A binder at this site has to cover greasy patches while satisfying the charges around them, since leucines and a phenylalanine lie among acidic and basic side chains on helices and loops. The target is the TRM10-type domain of the SAM-dependent tRNA (guanine(9)-N1)-methyltransferase from Eremothecium gossypii, and the binder is a nanobody. Nothing here is measured in a lab: the structures are predictions, and each outcome reflects a computed assessment of the interface.

Target: TPRVNVNQKDSGIKVIIDCAFDELMNEKEIVSLSTQITRAYSANKRENHFADVKVTSFNKRLKERFDCGLKGANYDAWKHFEFTDESALPTTNAVYLTADTDETLETLEPGTTYIVGGIVDKNRHKALCYNKAKELGIPTRRLPIGEYIKLCGRKVLTTTHVIQIMLRYFDNHDWKEAFESVLPARKLAE

Starting nanobody: EVQLVESGGGVVQPGGSLRLSCAASGSSLRLFPSAWYRQAPGKQRELVALIIGDKIIDSADSVKGRFTISRVNAKDTVYLQMNSLRPEDTALYYCYMMFISTISDDHYWGQGTLVTVSS

The two are predicted to dock like this:
């Protein structure tokens, strides 16, 4: 049973994991996404701050994975972490996070919803989430990772890393510390 | 409500060419990604190529340089130009389209059109 931090503070942000891309993933990638979501929940209950997280478009192989393959997870009972088969995304007070935009995110603002693409594809579908946000009129921003650290290897972050970094930001509002404390050593090597 | 109309499949000699088309009608939502997939007998369905607008986003390594996906925006029509066909390209080819709005993602698959490459 994952540990729970009983002293958490509310970050005041909402996070949507947009899982509308089920058809664009193979079975291994679906399993990987389910693992990343589970680990994001573990972070959301262990970190000093929590967000209100919602997994949307939860209705195909990802849902089947949670219902059948991970039935001990009891995801219906997850605190501050909701699942819905609805695909609605907010267009006001919302930002779609993607590496494929030039505009960086400077701060996380309470009252704002941050949307993260729920896809595991090793960036094979270049700019997929960026293009979805543009079609829907949702502003895009990227995490300011290059402004504070030099990445090695592929510059793609997992869904887990993105969420954990955002939660760590609230500890002291320090992006550099958030990135360095979450990212694996291989991404931080010179 | 939305209908995908596929055409262009058939039997062709190795080295030949075919052009598949898939046209959508009946949607008031915006077409977002369009793709062609294929499934050979006894195999899992695999992505062949994916396009958003007029930009090719992904293509299977096995078809690069030989197959080209394209789209006519005004008609919600997607094409797959298949050149230098090989026996291993024999498969049932499916059109996939996703239509989006701020409140819905609607996903559609075509019925499949058979491509057979044989001598």
């Amino acid at each position: 049973t994952p540990r729970v931090n009983v002293n958490q503070k509310d970050s005041g942000i909402k996070v949507i994991i947009d899982c509308a891309f089920d058809e664009l993933m193979n079975e291994k990638e679906i399993v990987s996404l389910s693992t990343q979501i589970t680990r994001a929940y573990s972070a959301n209950k262990r970190e000093n701050h929590f967000a209100d997280v919602k997994v949307t478009s939860f209705n195909k192989r990802l849902k089947e994975r949670f219902d059948c393959g991970l039935k001990g997870a009891n995801y219906d009972a997850w605190k501050h972490f909701e699942f819905t088969d609805e695909s609605a995304l907010p267009t006001t007070n919302a930002v779609y996070l993607t590496a494929d935009t030039d505009e960086t995110l400077e701060t996380l603002e309470p009252g704002t919803t941050y949307i993260v693409g729920g896809i595991v594809d090793k960036n094979r579908h270049k700019a997929l989430c960026y293009n979805k946000a543009k079609e829907l009129g949702i502003p895009t921003r990227r995490l300011p990772i290059g402004e504070y650290i030099k990445l090695c290897g592929r510059k793609v972050l997992t869904t887990t890393h993105v969420i954990q970094i955002m939660l760590r930001y609230f500890d002291n509002h320090d992006w550099k510390e958030a990135f360095e404390s979450v990212l694996p050593a291989r991404k931080l090597a010179e | 409500e939305v209908q995908l109309v596929e055409s262009g499949g058939g039997v062709v000699q190795p080295g030949g060419s075919l052009r598949l088309s898939c046209a959508a009608s009946g949607s008031s939502l915006r077409l977002f990604p369009s793709a062609w997939y294929r499934q050979a007998p006894g195999k899992q369905r695999e992505l062949v190529a994916l396009i958003i607008g007029d930009k090719i986003i992904d293509s299977a390594d096995s078809v690069k340089g030989r197959f080209t996906i394209s789209r006519v925006n005004a008609k919600d029509t997607v094409y797959l130009q298949m050149n230098s066909l090989r026996p291993e390209d024999t498969a049932l080819y499916y059109c996939y389209m996703m239509f989006i709005s701020t409140i819905s993602d609607d996903h559609y698959w075509g019925q499949g059109t058979l491509v057979t490459v044989s001598s």

Numbering runs sequentially along each chain, with no antibody scheme. Mutations are always in the binder, and each variant is compared with the template, the best design so far.

In the starting model, CDR1 rests on the target helix bearing N131, K132 and E135, and CDR2 meets the target loop around R124 and H125. CDR3 stretches from the target's F21 to its L89 and L136, while framework residues contact target E23.

## Variant 1: positions 30 and 58

Changing R to G at position 30 and D to Y at position 58 sharply decreases predicted affinity. In the template, binder R30 in CDR1 forms a salt bridge with target E135, and binder D58 in CDR2 forms another with target R124. Neither replacement is charged, and the variant cannot be placed reliably. Either mutation could be responsible.

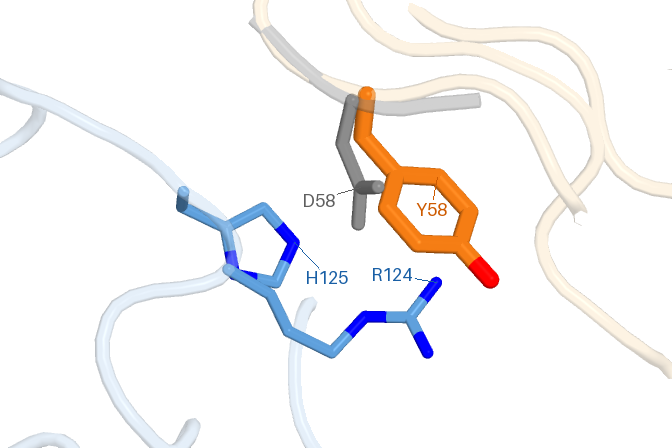
D to Y at position 58 near target R124 and H125, with the variant laid onto the template's pose, the old side chain gray, the new one orange and target residues blue. Here and below, any dashes link polar atoms that lie close in one sampled model; only those that persist from model to model count as bonds in the text.

## Variant 2: position 58

With D to N at position 58 alone, the nanobody is predicted to bind more tightly. The amide still lies against target R124 and H125, but trades the salt bridge for a hydrogen bond to H125. Binder H107 also gains a hydrogen bond to target E23, while binder L50 and I52 lose some packing. A neutral group that can both donate and accept hydrogen bonds apparently suits this loop better than a carboxylate. This variant becomes the template.

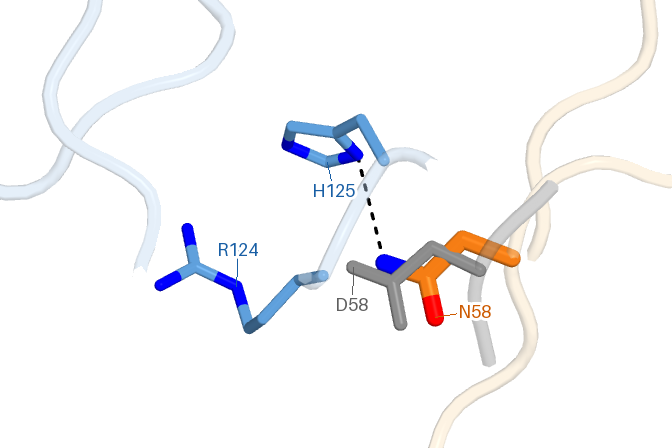
D to N at position 58, beside target R124 and H125.

## Variant 3: position 107

Computed binding goes down steeply with H to Y at position 107. This CDR3 histidine hydrogen-bonds to both E23 and K60 of the target. Tyrosine still rests against K60, but gives up both bonds for one to the backbone of target A20, and binder N58 loses its bond to target H125. The compact imidazole probably bridges the acid and the base in a way the longer phenol cannot.

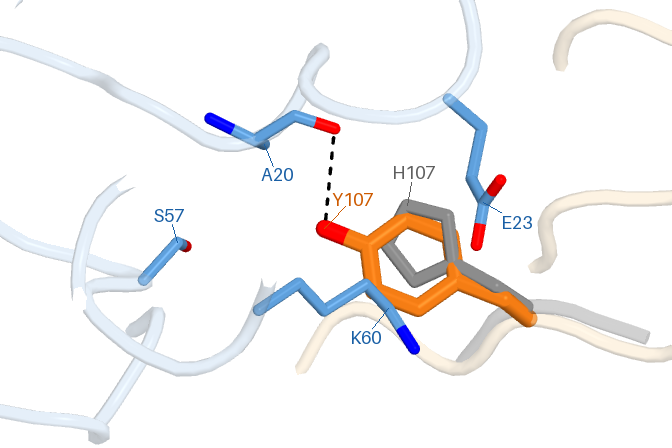
H to Y at position 107, with target A20, E23, S57 and K60.

## Variant 4: positions 101 and 104

S to F at position 101, together with S to H at position 104, is predicted to bind far more weakly. These CDR3 serines only graze the target, at L136 and S87 respectively, and the variant has no dependable pose. The rings might crowd the interface or reshape the loop, but the light original contacts do not explain the result.

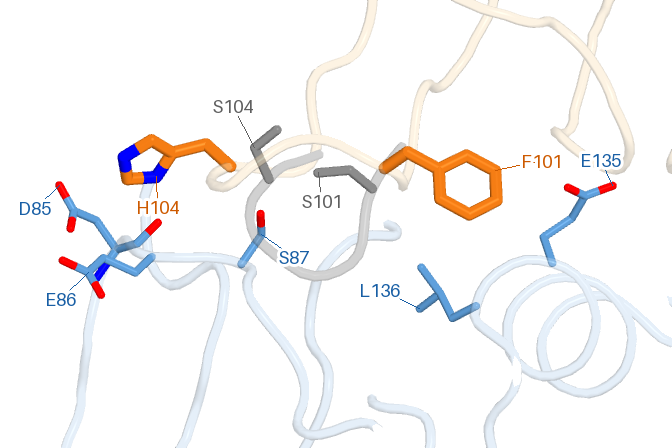
S to F at position 101 and S to H at position 104, near target D85, E86, S87, E135 and L136.

## Variant 5: positions 100 and 104

Pairing I to A at position 100 with S to A at position 104 brings a large decrease in predicted affinity. Binder I100 lies against target L136, whereas binder S104 hardly reaches target S87. No convincing complex emerges. Lost hydrophobic cover on L136 is a plausible cause, although this pair cannot establish it.

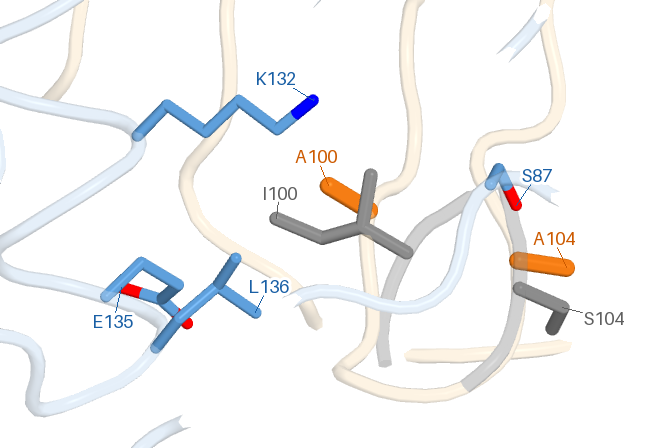
I to A at position 100 and S to A at position 104, with target S87, K132, E135 and L136.

## Variant 6: positions 30 and 101

R to K at position 30 and S to V at position 101 send computed binding far down. Binder R30 engages target E135 through packing, a salt bridge and a hydrogen bond to its backbone. Lysine keeps the charge but lacks the broad guanidinium group, and valine puts a branched side chain where serine brushes target L136. With the pose uncertain, either could be at fault.

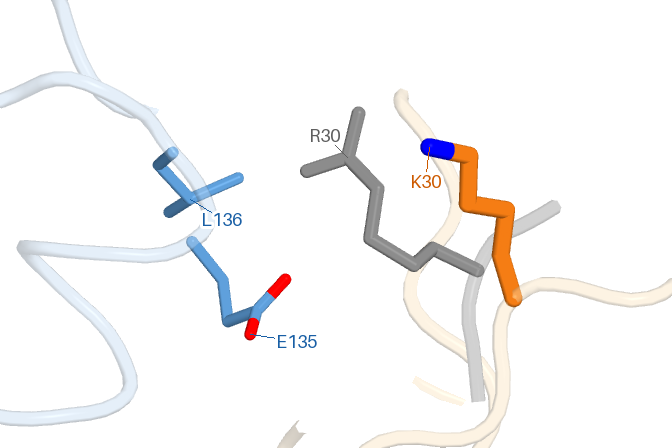
R to K at position 30, beside target E135 and L136.

## Variant 7: position 105

Predicted affinity decreases with D to S at position 105. This CDR3 aspartate forms a salt bridge with target K132 but also sits near the like charge of target D18. Serine keeps the backbone hydrogen bond to target S87 and removes the repulsion, at the cost of the bridge and the packing on S87. Binder N58 and H107 also lose bonds to target H125 and K60. The acid seems worth its awkward neighbor.

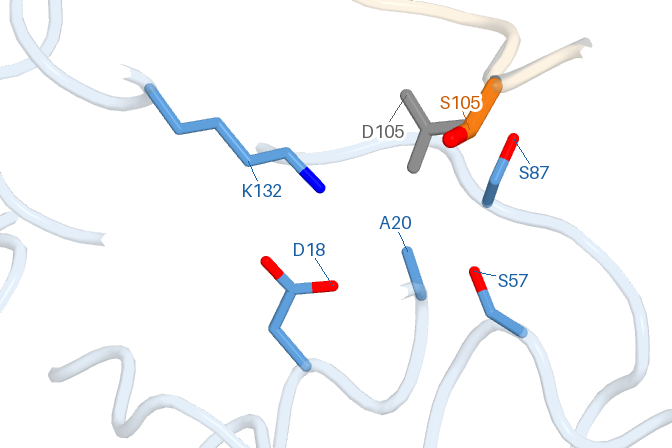
D to S at position 105, among target D18, A20, S57, S87 and K132.

## Variant 8: positions 50 and 102

The combination of L to Y at position 50 and T to S at position 102 is predicted to bind more weakly. In CDR2, the tyrosine lies on target H125 instead of target L24, and binder N58 exchanges its bond to H125 for one to the backbone of target R124. In CDR3, serine preserves the backbone pairing with target L89 but loses contact with target T91, presumably for want of a methyl group. Both mutations give up packing, so neither can be singled out.

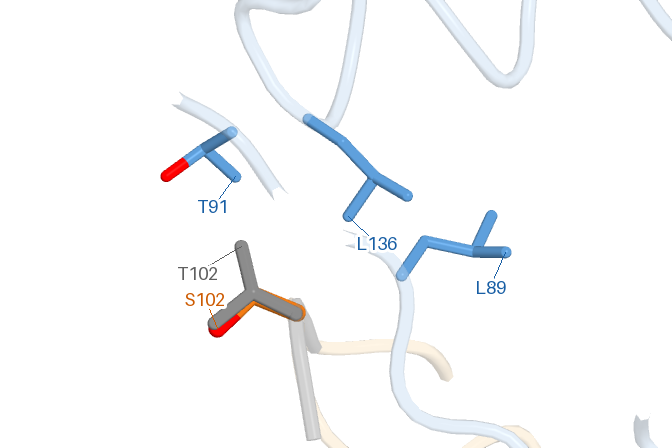
T to S at position 102, with target L89, T91 and L136.

## Variant 9: positions 96 and 103

Computed binding goes down heavily for Y to A at position 96 with I to M at position 103. At the base of CDR3, binder Y96 presses against target E23, while binder I103 only skims target S87 and A88. Removing the ring looks like the larger disturbance, but the two mutations are not separated and the new pose is unreliable.

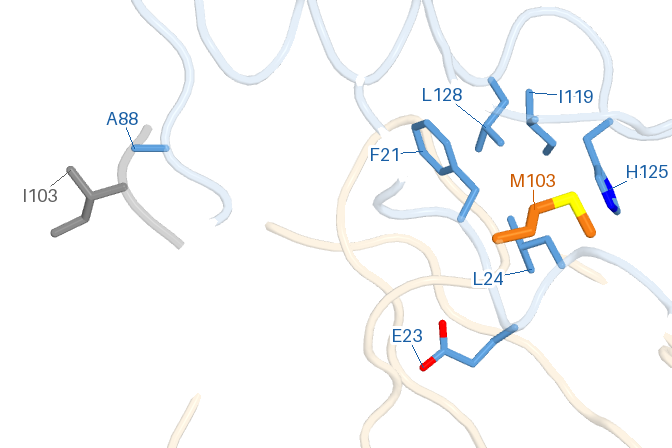
I to M at position 103, laid onto the template's pose, with target F21, E23, L24, A88, I119, H125 and L128.

## Variant 10: positions 32 and 104

With F to K at position 32 and S to D at position 104, predicted affinity decreases greatly. Binder F32 in CDR1 spreads across target L128, N131, K132 and E135; the lysine makes only glancing contact with E135. The aspartate stays at the edge of target S87. The wider interface also shifts, and binder R30 and Y37 lose their bonds to target E135 and E23. This suggests that a complementary charge is a poor substitute for the ring's broad packing, though the aspartate may contribute.

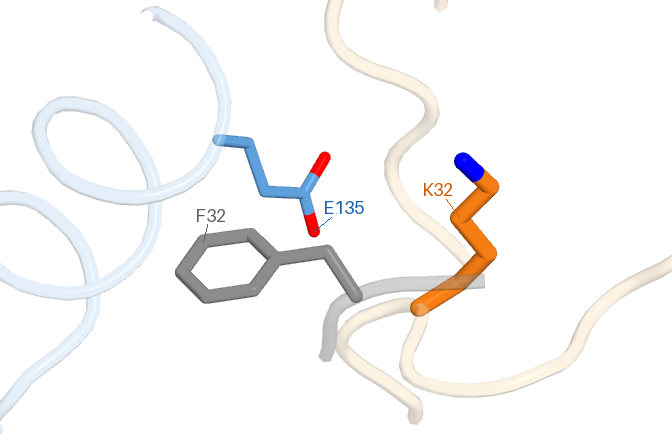
F to K at position 32 near target E135, with the old binder laid onto the new pose.

## Variant 11: positions 32 and 50

A variant carrying F to E at position 32 and L to W at position 50 is predicted to bind much more weakly. Glutamate replaces the ring that covers the target helix, close to the acidic target E135, and tryptophan adds bulk where leucine meets target L24. No trustworthy pose results. Both charged replacements at position 32 accompany large losses, consistent with a need for a hydrophobic side chain, but neither is tested alone.

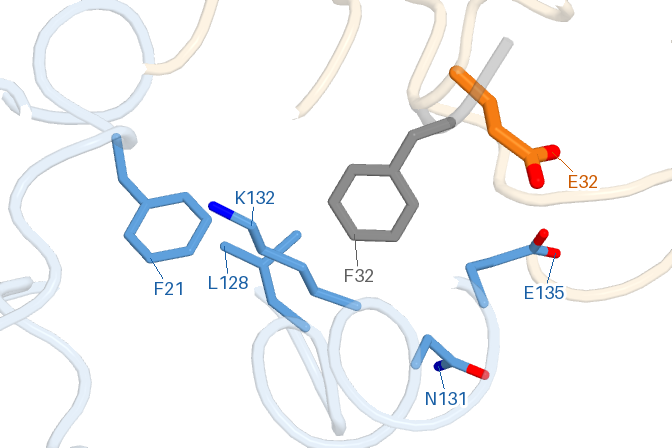
F to E at position 32, laid onto the template's pose, with target F21, L128, N131, K132 and E135.

## Variant 12: positions 52 and 58

I to V at position 52 and N to K at position 58 lower computed binding severely. Valine shortens a CDR2 side chain that rests on target N131. Lysine replaces the amide bonded to target H125 and could bring a positive charge next to target R124. Repulsion and lost packing are both plausible, and there is no firm pose to tell them apart.

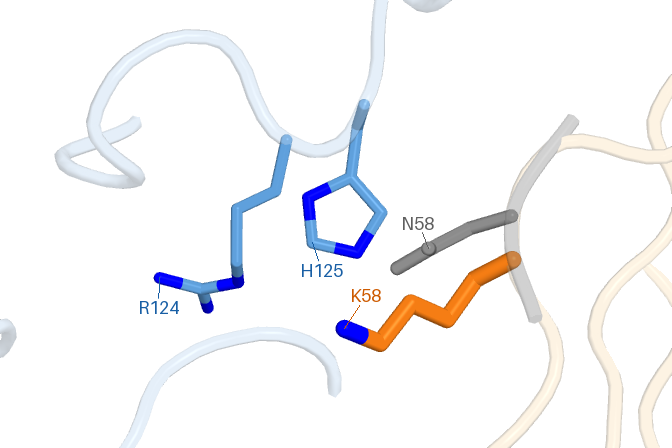
N to K at position 58, beside target R124 and H125.

## Variant 13: positions 102 and 103

Predicted affinity increases with T to P at position 102 and I to A at position 103. Proline retains the backbone hydrogen bond with target L89, presumably through its carbonyl, and packs against target L136 as well as T91. Alanine, like isoleucine, only skims target S87 and A88. Added nonpolar contact and a stiffer CDR3 could explain the gain, though shedding the isoleucine may also help. Both mutations pass into the template.

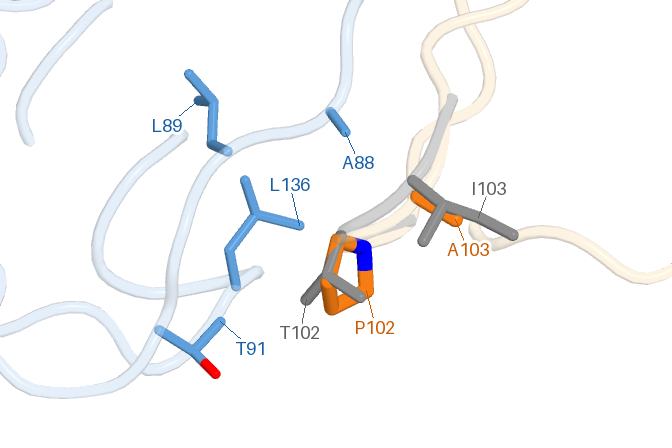
T to P at position 102 and I to A at position 103, with target A88, L89, T91 and L136.

## Variant 14: positions 33 and 52

Computed binding goes up with P to L at position 33 and I to L at position 52. The CDR1 proline has no consistent target contact, whereas its replacement reaches target L24. Binder L52 keeps the contact with target N131 and adds target L128. Covering these two target leucines apparently outweighs losing the contact of binder I57 with target H125 and the bond from binder H107 to target E23. The pair shares the credit and is carried forward.

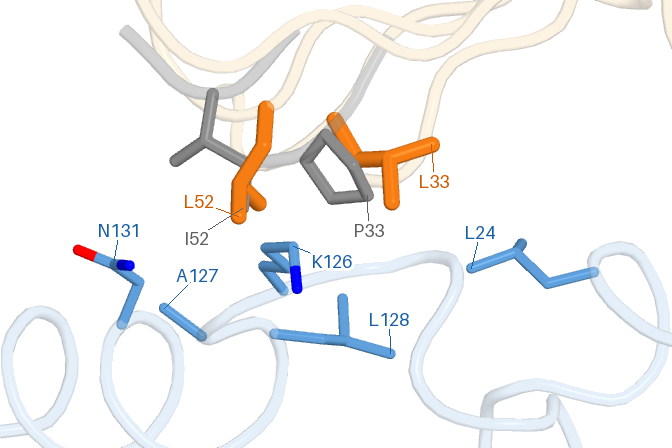
I to L at position 52 and P to L at position 33, with target L24, K126, A127, L128 and N131.

## Variant 15: positions 55 and 104

K to G at position 55 with S to A at position 104 leaves predicted affinity essentially unchanged. Position 55 in CDR2 makes no lasting target contact with either residue, and the alanine still just brushes target S87. Binder D54 gains a hydrogen bond to target N131 without evident benefit, so the template stays. Tolerance of A104 here points toward position 100 as the cause of the loss in variant 5, although the templates differ.

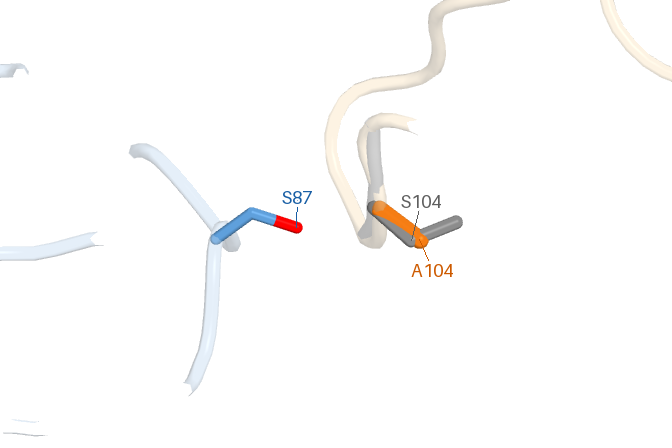
S to A at position 104, beside target S87.

## What the target wants

The best design is variant 14, which carries L33, L52, N58, P102 and A103. Its interface is modelled with confidence, and it is predicted to bind far more tightly than the starting nanobody.

Final nanobody: EVQLVESGGGVVQPGGSLRLSCAASGSSLRLFLSAWYRQAPGKQRELVALILGDKIINSADSVKGRFTISRVNAKDTVYLQMNSLRPEDTALYYCYMMFISPASDDHYWGQGTLVTVSS

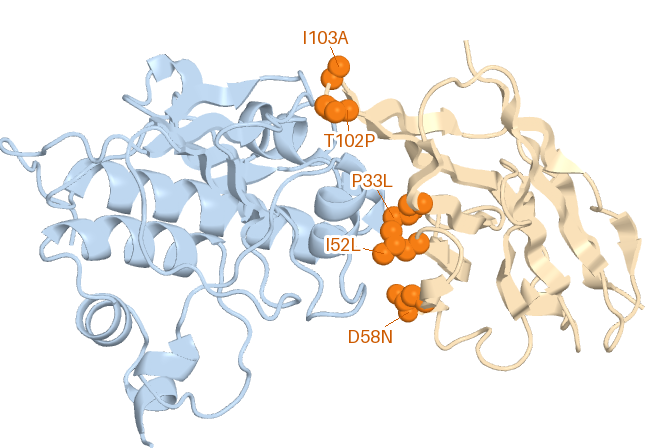
The final complex, with the target pale blue, the binder pale orange and the side chains that differ from the start as orange spheres.

The predictions favor hydrophobic cover on the target's leucines: binder L33 and L50 on L24, F32 and L52 on L128, and I100 and P102 on L136. Binder Y96 lies against target E23, and the backbone at position 102 pairs with target L89. These preferences rest on paired mutations, as does the case for keeping binder R30 opposite target E135.

The single mutations give firmer guidance on the polar contacts. They favor a neutral amide at position 58 for target H125, an acid at 105 for target K132, and histidine over tyrosine at 107 beside target K60.

Changes that accompany weaker predicted binding, and are best avoided, include charges at position 32, aromatic bulk at 50, lysine or tyrosine at 58, alanine at 96 or 100, and larger side chains at 101. Positions 55, 103 and 104 contribute little contact and appear to accept small residues.